# Tuning a minibinder against a YhbY family RNA-binding protein

The target, a YhbY family RNA-binding protein from Betaproteobacteria: MTELTSSLRRSLRARAHSLHPVASISQKGLSEAVLAEIDRGLKAHELIKVRVYGVERGEREALLGEICNRLEAAPVQHIGNVLVVYRANPEAPLEPAKPVKKNASRAKPKSSAPPTAPRRRLKK

The starting minibinder, 91 residues long: HVDFADMSGRERRRFLRNVRRLIRFFRRAARRITDAEDREAFEEYIGFLRASRRRGDAESMVIIAETLIDAAESEGIPAGEARRLYRRLLQ

All structures and binding effects here were inferred by computation, and none was measured.

The site combined a helix and loop (target Arg13 to His20), strand residues including Arg51, Gln77 and Ile79, and Arg57 on another helix. From the binder's second helix, Phe48 lay against target Arg13, Ala14 and His17, Tyr45 against His17, Gln77 and Ile79, and Ala41 against Ile79. From the third, Ile63 met target Ser18 and His20, Ile64 met His17, and Thr67 met Ile79. Binder Asp38, Glu44 and Asp70 formed salt bridges with target Arg57, Arg13 and Arg51, respectively.

Each round modified the incumbent, meaning the best design so far, and only improvements were carried forward.

## Round 1: phenylalanine 48 to tyrosine

Here tyrosine kept predicted binding steady. The ring still lay against target Arg13, Ala14 and His17, and its hydroxyl hydrogen-bonded to the Ala14 backbone. That bond may only have repaid the cost of taking the hydroxyl out of water.

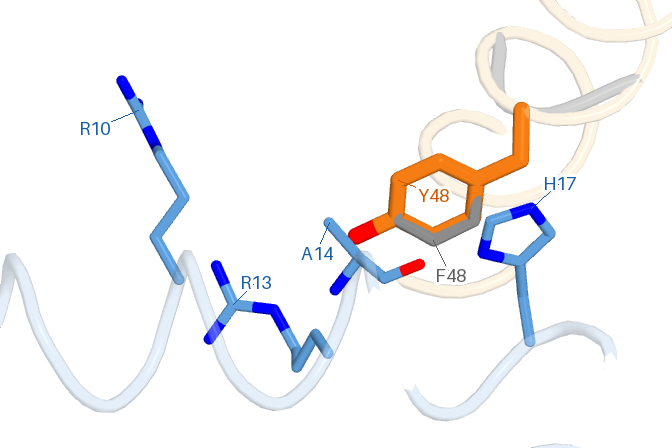
Phenylalanine 48 (gray) to tyrosine (orange) near target Arg10, Arg13, Ala14 and His17 (blue), with the old binder laid onto the new pose. Dashes in these pictures mark polar contacts in a single prediction; the text follows the consensus of the predictions, so the two can differ.

## Round 2: aspartate 70 to tyrosine

Against the incumbent, the Tyr70 variant tied on predicted affinity. It exchanged the salt bridge to target Arg51 for packing against Asn81, apparently an even trade.

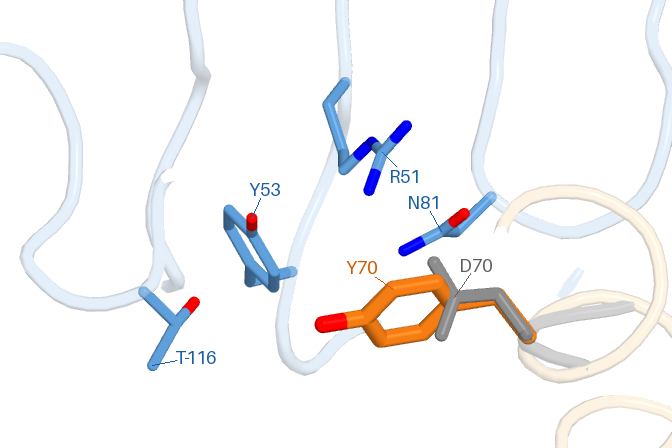
Aspartate 70 to tyrosine near target Arg51, Tyr53 and Asn81, with the old binder laid onto the new pose.

## Round 3: tyrosine 45 to leucine and isoleucine 63 to phenylalanine

Taken together, these substitutions appeared to strongly disfavor modelled binding. Tyr45 had spanned target His17, Gln77 and Ile79, and Ile63 had rested on Ser18 and His20, but the variant could not be placed reliably. Leucine may have lacked reach, or phenylalanine may have crowded the target's loop; the pairing did not separate the two.

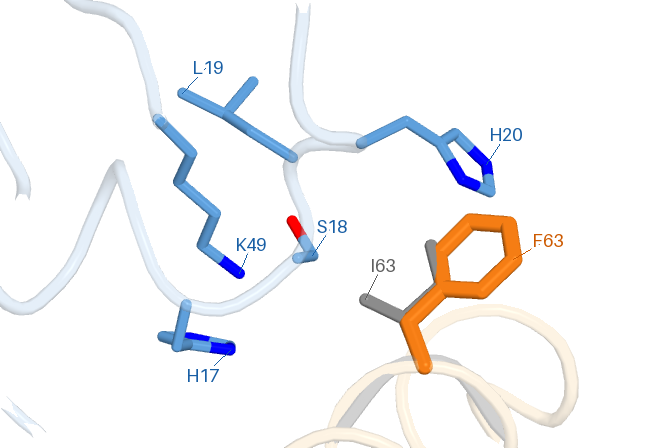
Isoleucine 63 to phenylalanine near target His17, Ser18 and His20, with the variant laid onto the earlier design's pose.

## Round 4: phenylalanine 42 to methionine

The computed verdict on the Met42 variant was inconsequential. Both side chains only grazed target Ile79, so there was probably little at stake in exchanging one large hydrophobic residue for another.

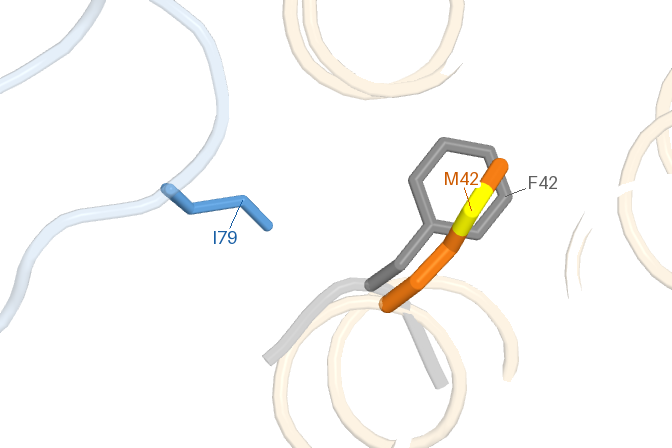
Phenylalanine 42 to methionine beside target Ile79.

## Round 5: alanine 41 to leucine

With Leu41, predicted target engagement was comparable to the incumbent's. Leucine kept alanine's contact with target Ile79 and also reached Arg13, but the binder shifted. Its Tyr45 gained a hydrogen bond to target Gln77 while its Glu44 lost one, and its Asp38 stopped packing against target Arg57. Gains and losses seemed to cancel.

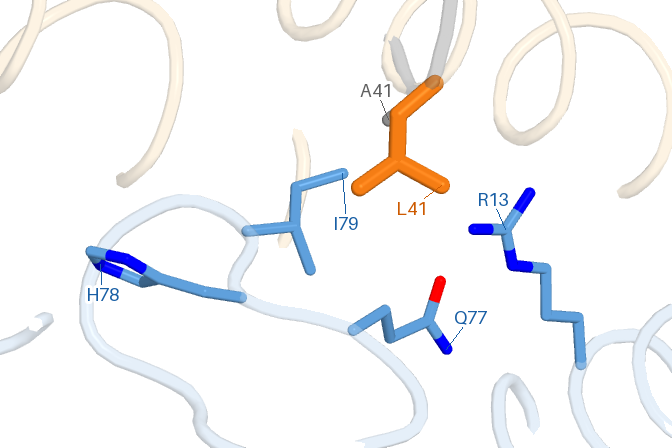
Alanine 41 to leucine near target Arg13, Gln77 and Ile79, with the old binder laid onto the new pose.

## Round 6: tyrosine 45 to isoleucine

Here isoleucine lowered predicted binding. Without the ring that had covered target His17, Gln77 and Ile79, no dependable arrangement of the complex emerged. Hydrophobicity alone seemed insufficient, perhaps because a short, branched side chain cannot supply a broad, flat face.

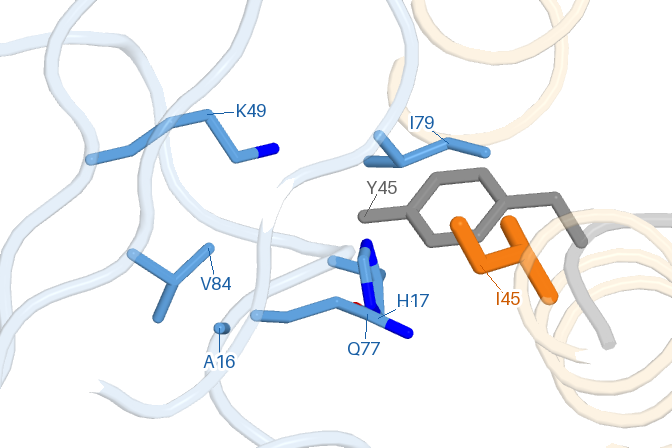
Tyrosine 45 to isoleucine among target His17, Lys49, Gln77 and Ile79.

## Round 7: serine 60 to alanine

The Ala60 variant drew level with the incumbent on expected affinity. Serine had brushed target His17 and Ser18, and alanine brushed only Ser18, so the hydroxyl probably contributed little. Binder Asp70 picked up packing against target Asn81 without evident benefit.

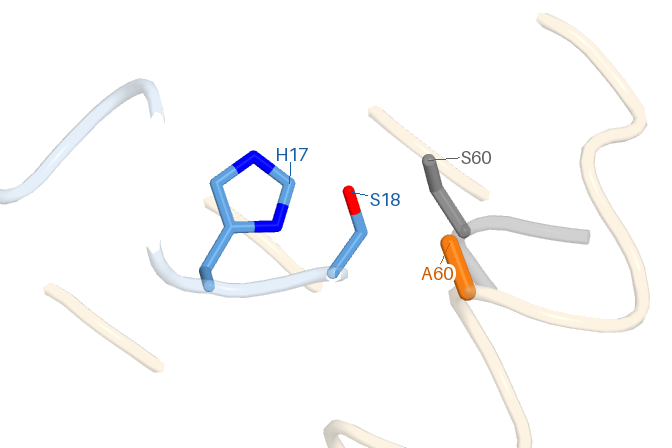
Serine 60 to alanine beside target His17 and Ser18.

## Round 8: tyrosine 45 to glutamine

Taken on its own, glutamine appeared to disfavor computed binding. It only skimmed target His17, Gln77 and Ile79, where tyrosine had packed. Binder Glu44 also lost its packing against target Arg13 and its hydrogen bond to Gln77, and binder Asp38 its packing against target Arg57. The ring may therefore have helped seat the whole second helix.

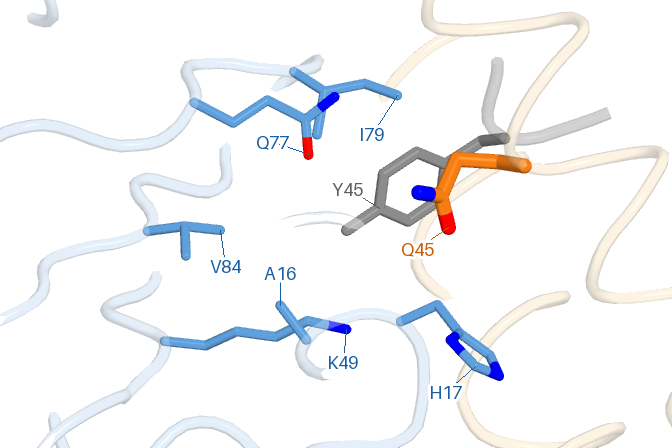
Tyrosine 45 to glutamine among target His17, Lys49, Gln77 and Ile79.

## Round 9: phenylalanine 48 to arginine

The predicted verdict on the Arg48 variant was detrimental. Phenylalanine had covered target Arg13, Ala14 and His17, whereas the variant's placement was too uncertain to read contacts from. Losing the ring and bringing a positive charge near Arg13 were both plausible causes.

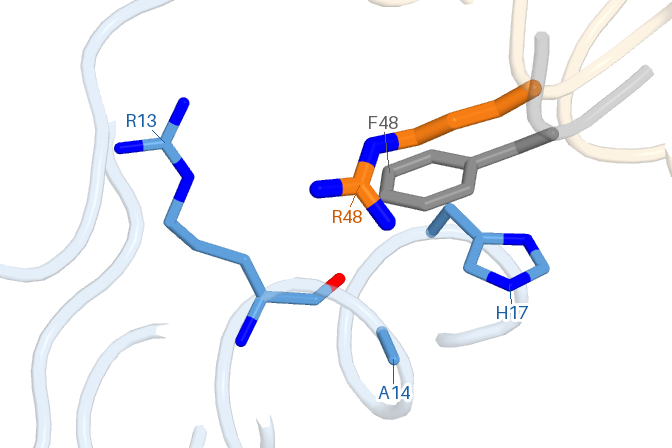
Phenylalanine 48 to arginine near target Arg13, Ala14 and His17.

## Round 10: aspartate 35 to tyrosine

With Tyr35, modelled target engagement improved, and this variant became the incumbent. The position lay in a binder loop and made only marginal contact with target Arg57 before and after, so the contacts did not explain the gain. Tyrosine can stack against arginine, but such an interaction was not established in this model.

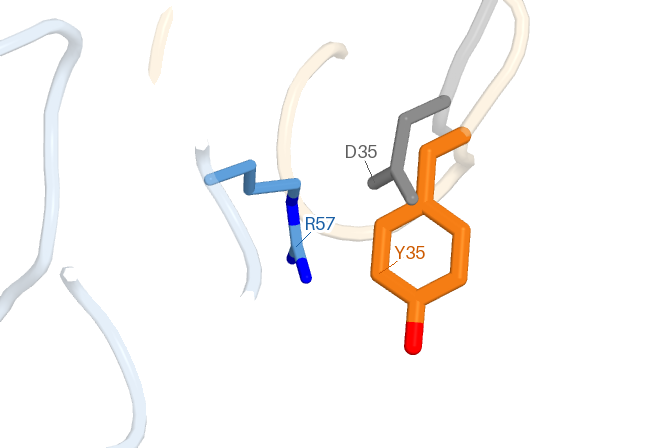
Aspartate 35 to tyrosine beside target Arg57.

## Round 11: phenylalanine 48 to tyrosine, alongside Tyr35

Here tyrosine lowered predicted binding, so Phe48 stayed. The new ring kept target Ala14 and His17 but lost Arg13, and the backbone hydrogen bond of round 1 was absent. Less packing with no polar compensation might explain why a previously neutral substitution now carried a cost.

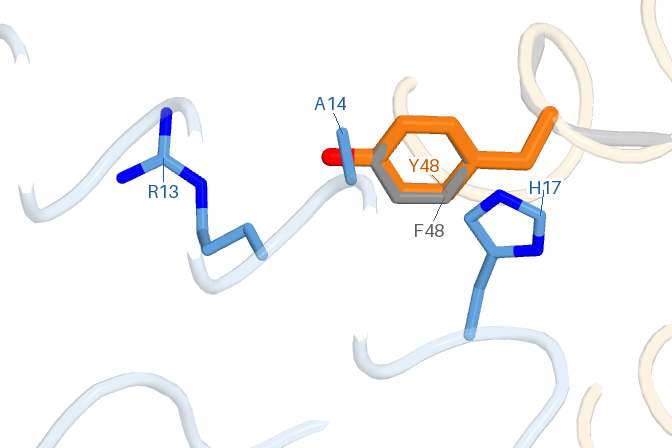
Phenylalanine 48 to tyrosine near target Arg13, Ala14 and His17, with the old binder laid onto the new pose.

## Round 12: tyrosine 35 to glutamate and phenylalanine 48 to leucine

Against the incumbent, this variant lost heavily on predicted affinity and had no trustworthy binding geometry. It gave up both the helpful tyrosine near target Arg57 and the ring over Arg13, Ala14 and His17. Either loss could have mattered, and their shares could not be assigned.

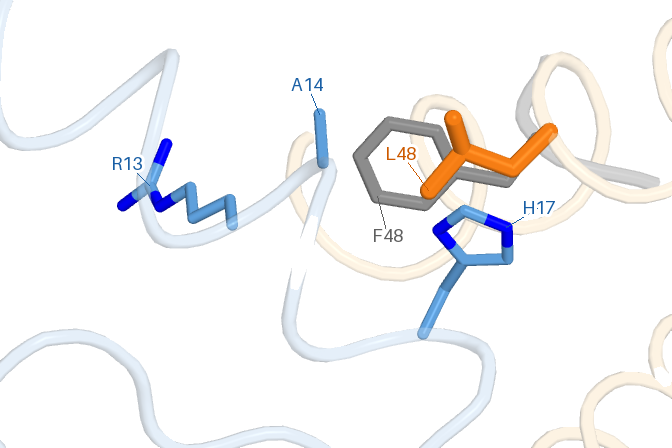
Phenylalanine 48 to leucine near target Arg13, Ala14 and His17.

## Round 13: alanine 41 to tyrosine and aspartate 70 to tyrosine

Taken as a pair, the tyrosines appeared to disfavor modelled binding. Ala41 by then only grazed target Gln77, His78 and Ile79, whereas Tyr41 pressed against Arg13 and Gln77. Binder Tyr70 replaced the salt bridge to target Arg51 with packing against Arg51, Tyr53, Asn81 and Val82, plus a hydrogen bond to the Val52 backbone.

Binder Ala71 and Ser74 also gained contacts, but established ones suffered. Hydrogen bonds from binder Glu44 to target Gln77 and from binder Glu59 to target His20 disappeared, binder Thr67 left target Ile79, and binder Asp38 approached the like-charged target Glu61. The added bulk seemed to disturb more than it contributed.

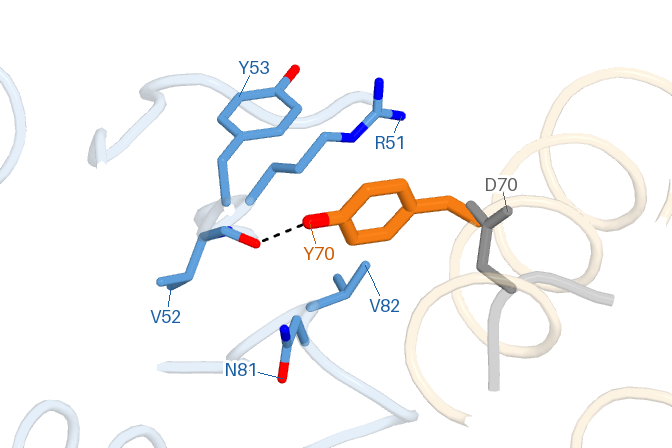
Aspartate 70 to tyrosine among target Arg51, Val52, Tyr53, Asn81 and Val82.

## Round 14: glutamate 44 to tryptophan

The computed verdict on the Trp44 variant was severely detrimental. Glutamate had packed against target Arg13, paired with its charge and hydrogen-bonded to Gln77. Tryptophan hardly reached Arg13, and renewed packing of binder Ala41 against target Ile79 did not compensate. The large, rigid indole may have fitted poorly.

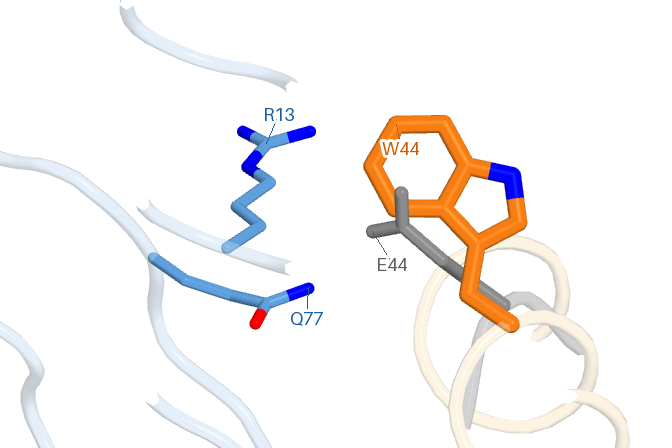
Glutamate 44 to tryptophan beside target Arg13 and Gln77.

## Round 15: glutamate 44 to leucine

With Leu44, predicted target engagement improved, and it joined Tyr35 in the incumbent. Leucine kept the packing against target Arg13 while giving up the salt bridge and the Gln77 hydrogen bond. Binder Glu59 also lost its bond to target His20.

Both leucine and tryptophan removed the charge, so the missing salt bridge was unlikely to explain round 14 alone. A snug fit against Arg13 probably mattered more, and leucine could provide it without the cost of stripping water from a carboxylate.

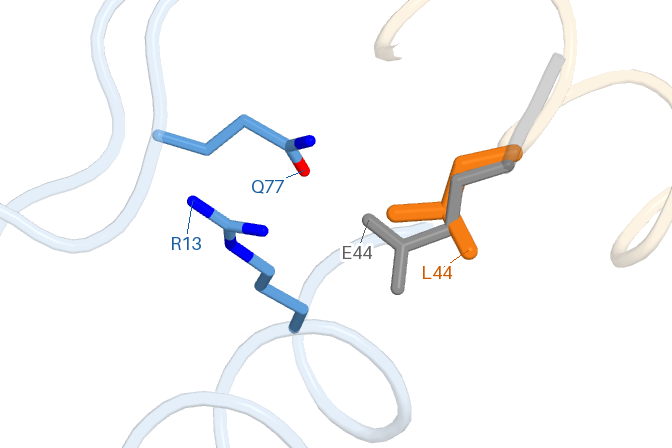
Glutamate 44 to leucine beside target Arg13 and Gln77.

## Round 16: phenylalanine 42 to valine and phenylalanine 48 to tyrosine

Here the two substitutions raised predicted binding, and both were kept. Val42, like phenylalanine, only grazed target Ile79. Binder Tyr48 lost target Arg13, stayed against Ala14 and His17, and hydrogen-bonded to the Ala14 backbone. The binder shifted, its Glu66 gaining a salt bridge to target Arg51 and its Asp70 hydrogen-bonding to the backbone and side chain of target Asn81.

The smaller valine may have let the helices resettle, but neither substitution was tried alone on this incumbent, so the credit belonged to the pair.

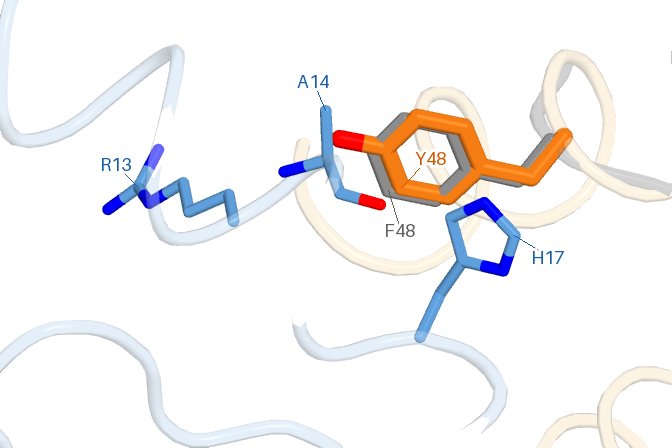
Phenylalanine 48 to tyrosine near target Arg13, Ala14 and His17.

## The resulting design

The best design came from round 16 and carried Tyr35, Val42, Leu44 and Tyr48. It was predicted to bind far better than the start. In its confidently modelled interface, binder Tyr35 now rested against target Arg57, although binder Glu37 sat near the like-charged target Glu61.

Its sequence: HVDFADMSGRERRRFLRNVRRLIRFFRRAARRITYAEDREAVELYIGYLRASRRRGDAESMVIIAETLIDAAESEGIPAGEARRLYRRLLQ

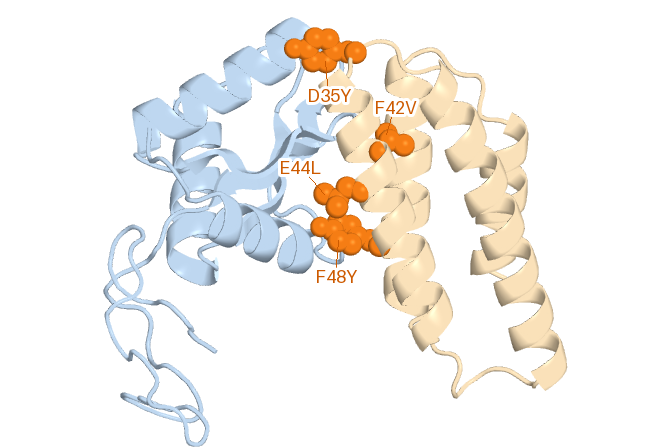
The whole final complex, with the target pale blue, the binder pale orange and the side chains that differ from the start as orange spheres.

## What this target wants from a binder

The predictions favored aromatic rings at binder positions 45 and 48, covering target Ala14, His17 and Ile79. Every variant lacking either ring fared worse. Tyrosine suited position 45, while the choice between phenylalanine and tyrosine at 48 depended on the surrounding sequence. At position 44, they preferred a medium-sized hydrophobic leucine against target Arg13, even over a salt bridge.

Around that center, the favored design kept Ile63, Ile64 and Thr67 for packing, set Tyr35 and Asp38 by target Arg57, and offered the acidic Glu66 and Asp70 to target Arg51. The charge at 70 appeared replaceable, at least in the starting design, and positions 42 and 60 tolerated the changes tried.

The predictions argued against isoleucine or glutamine at 45, arginine at 48, tryptophan at 44, and paired tyrosines at 41 and 70, whose new contacts came at the expense of existing ones.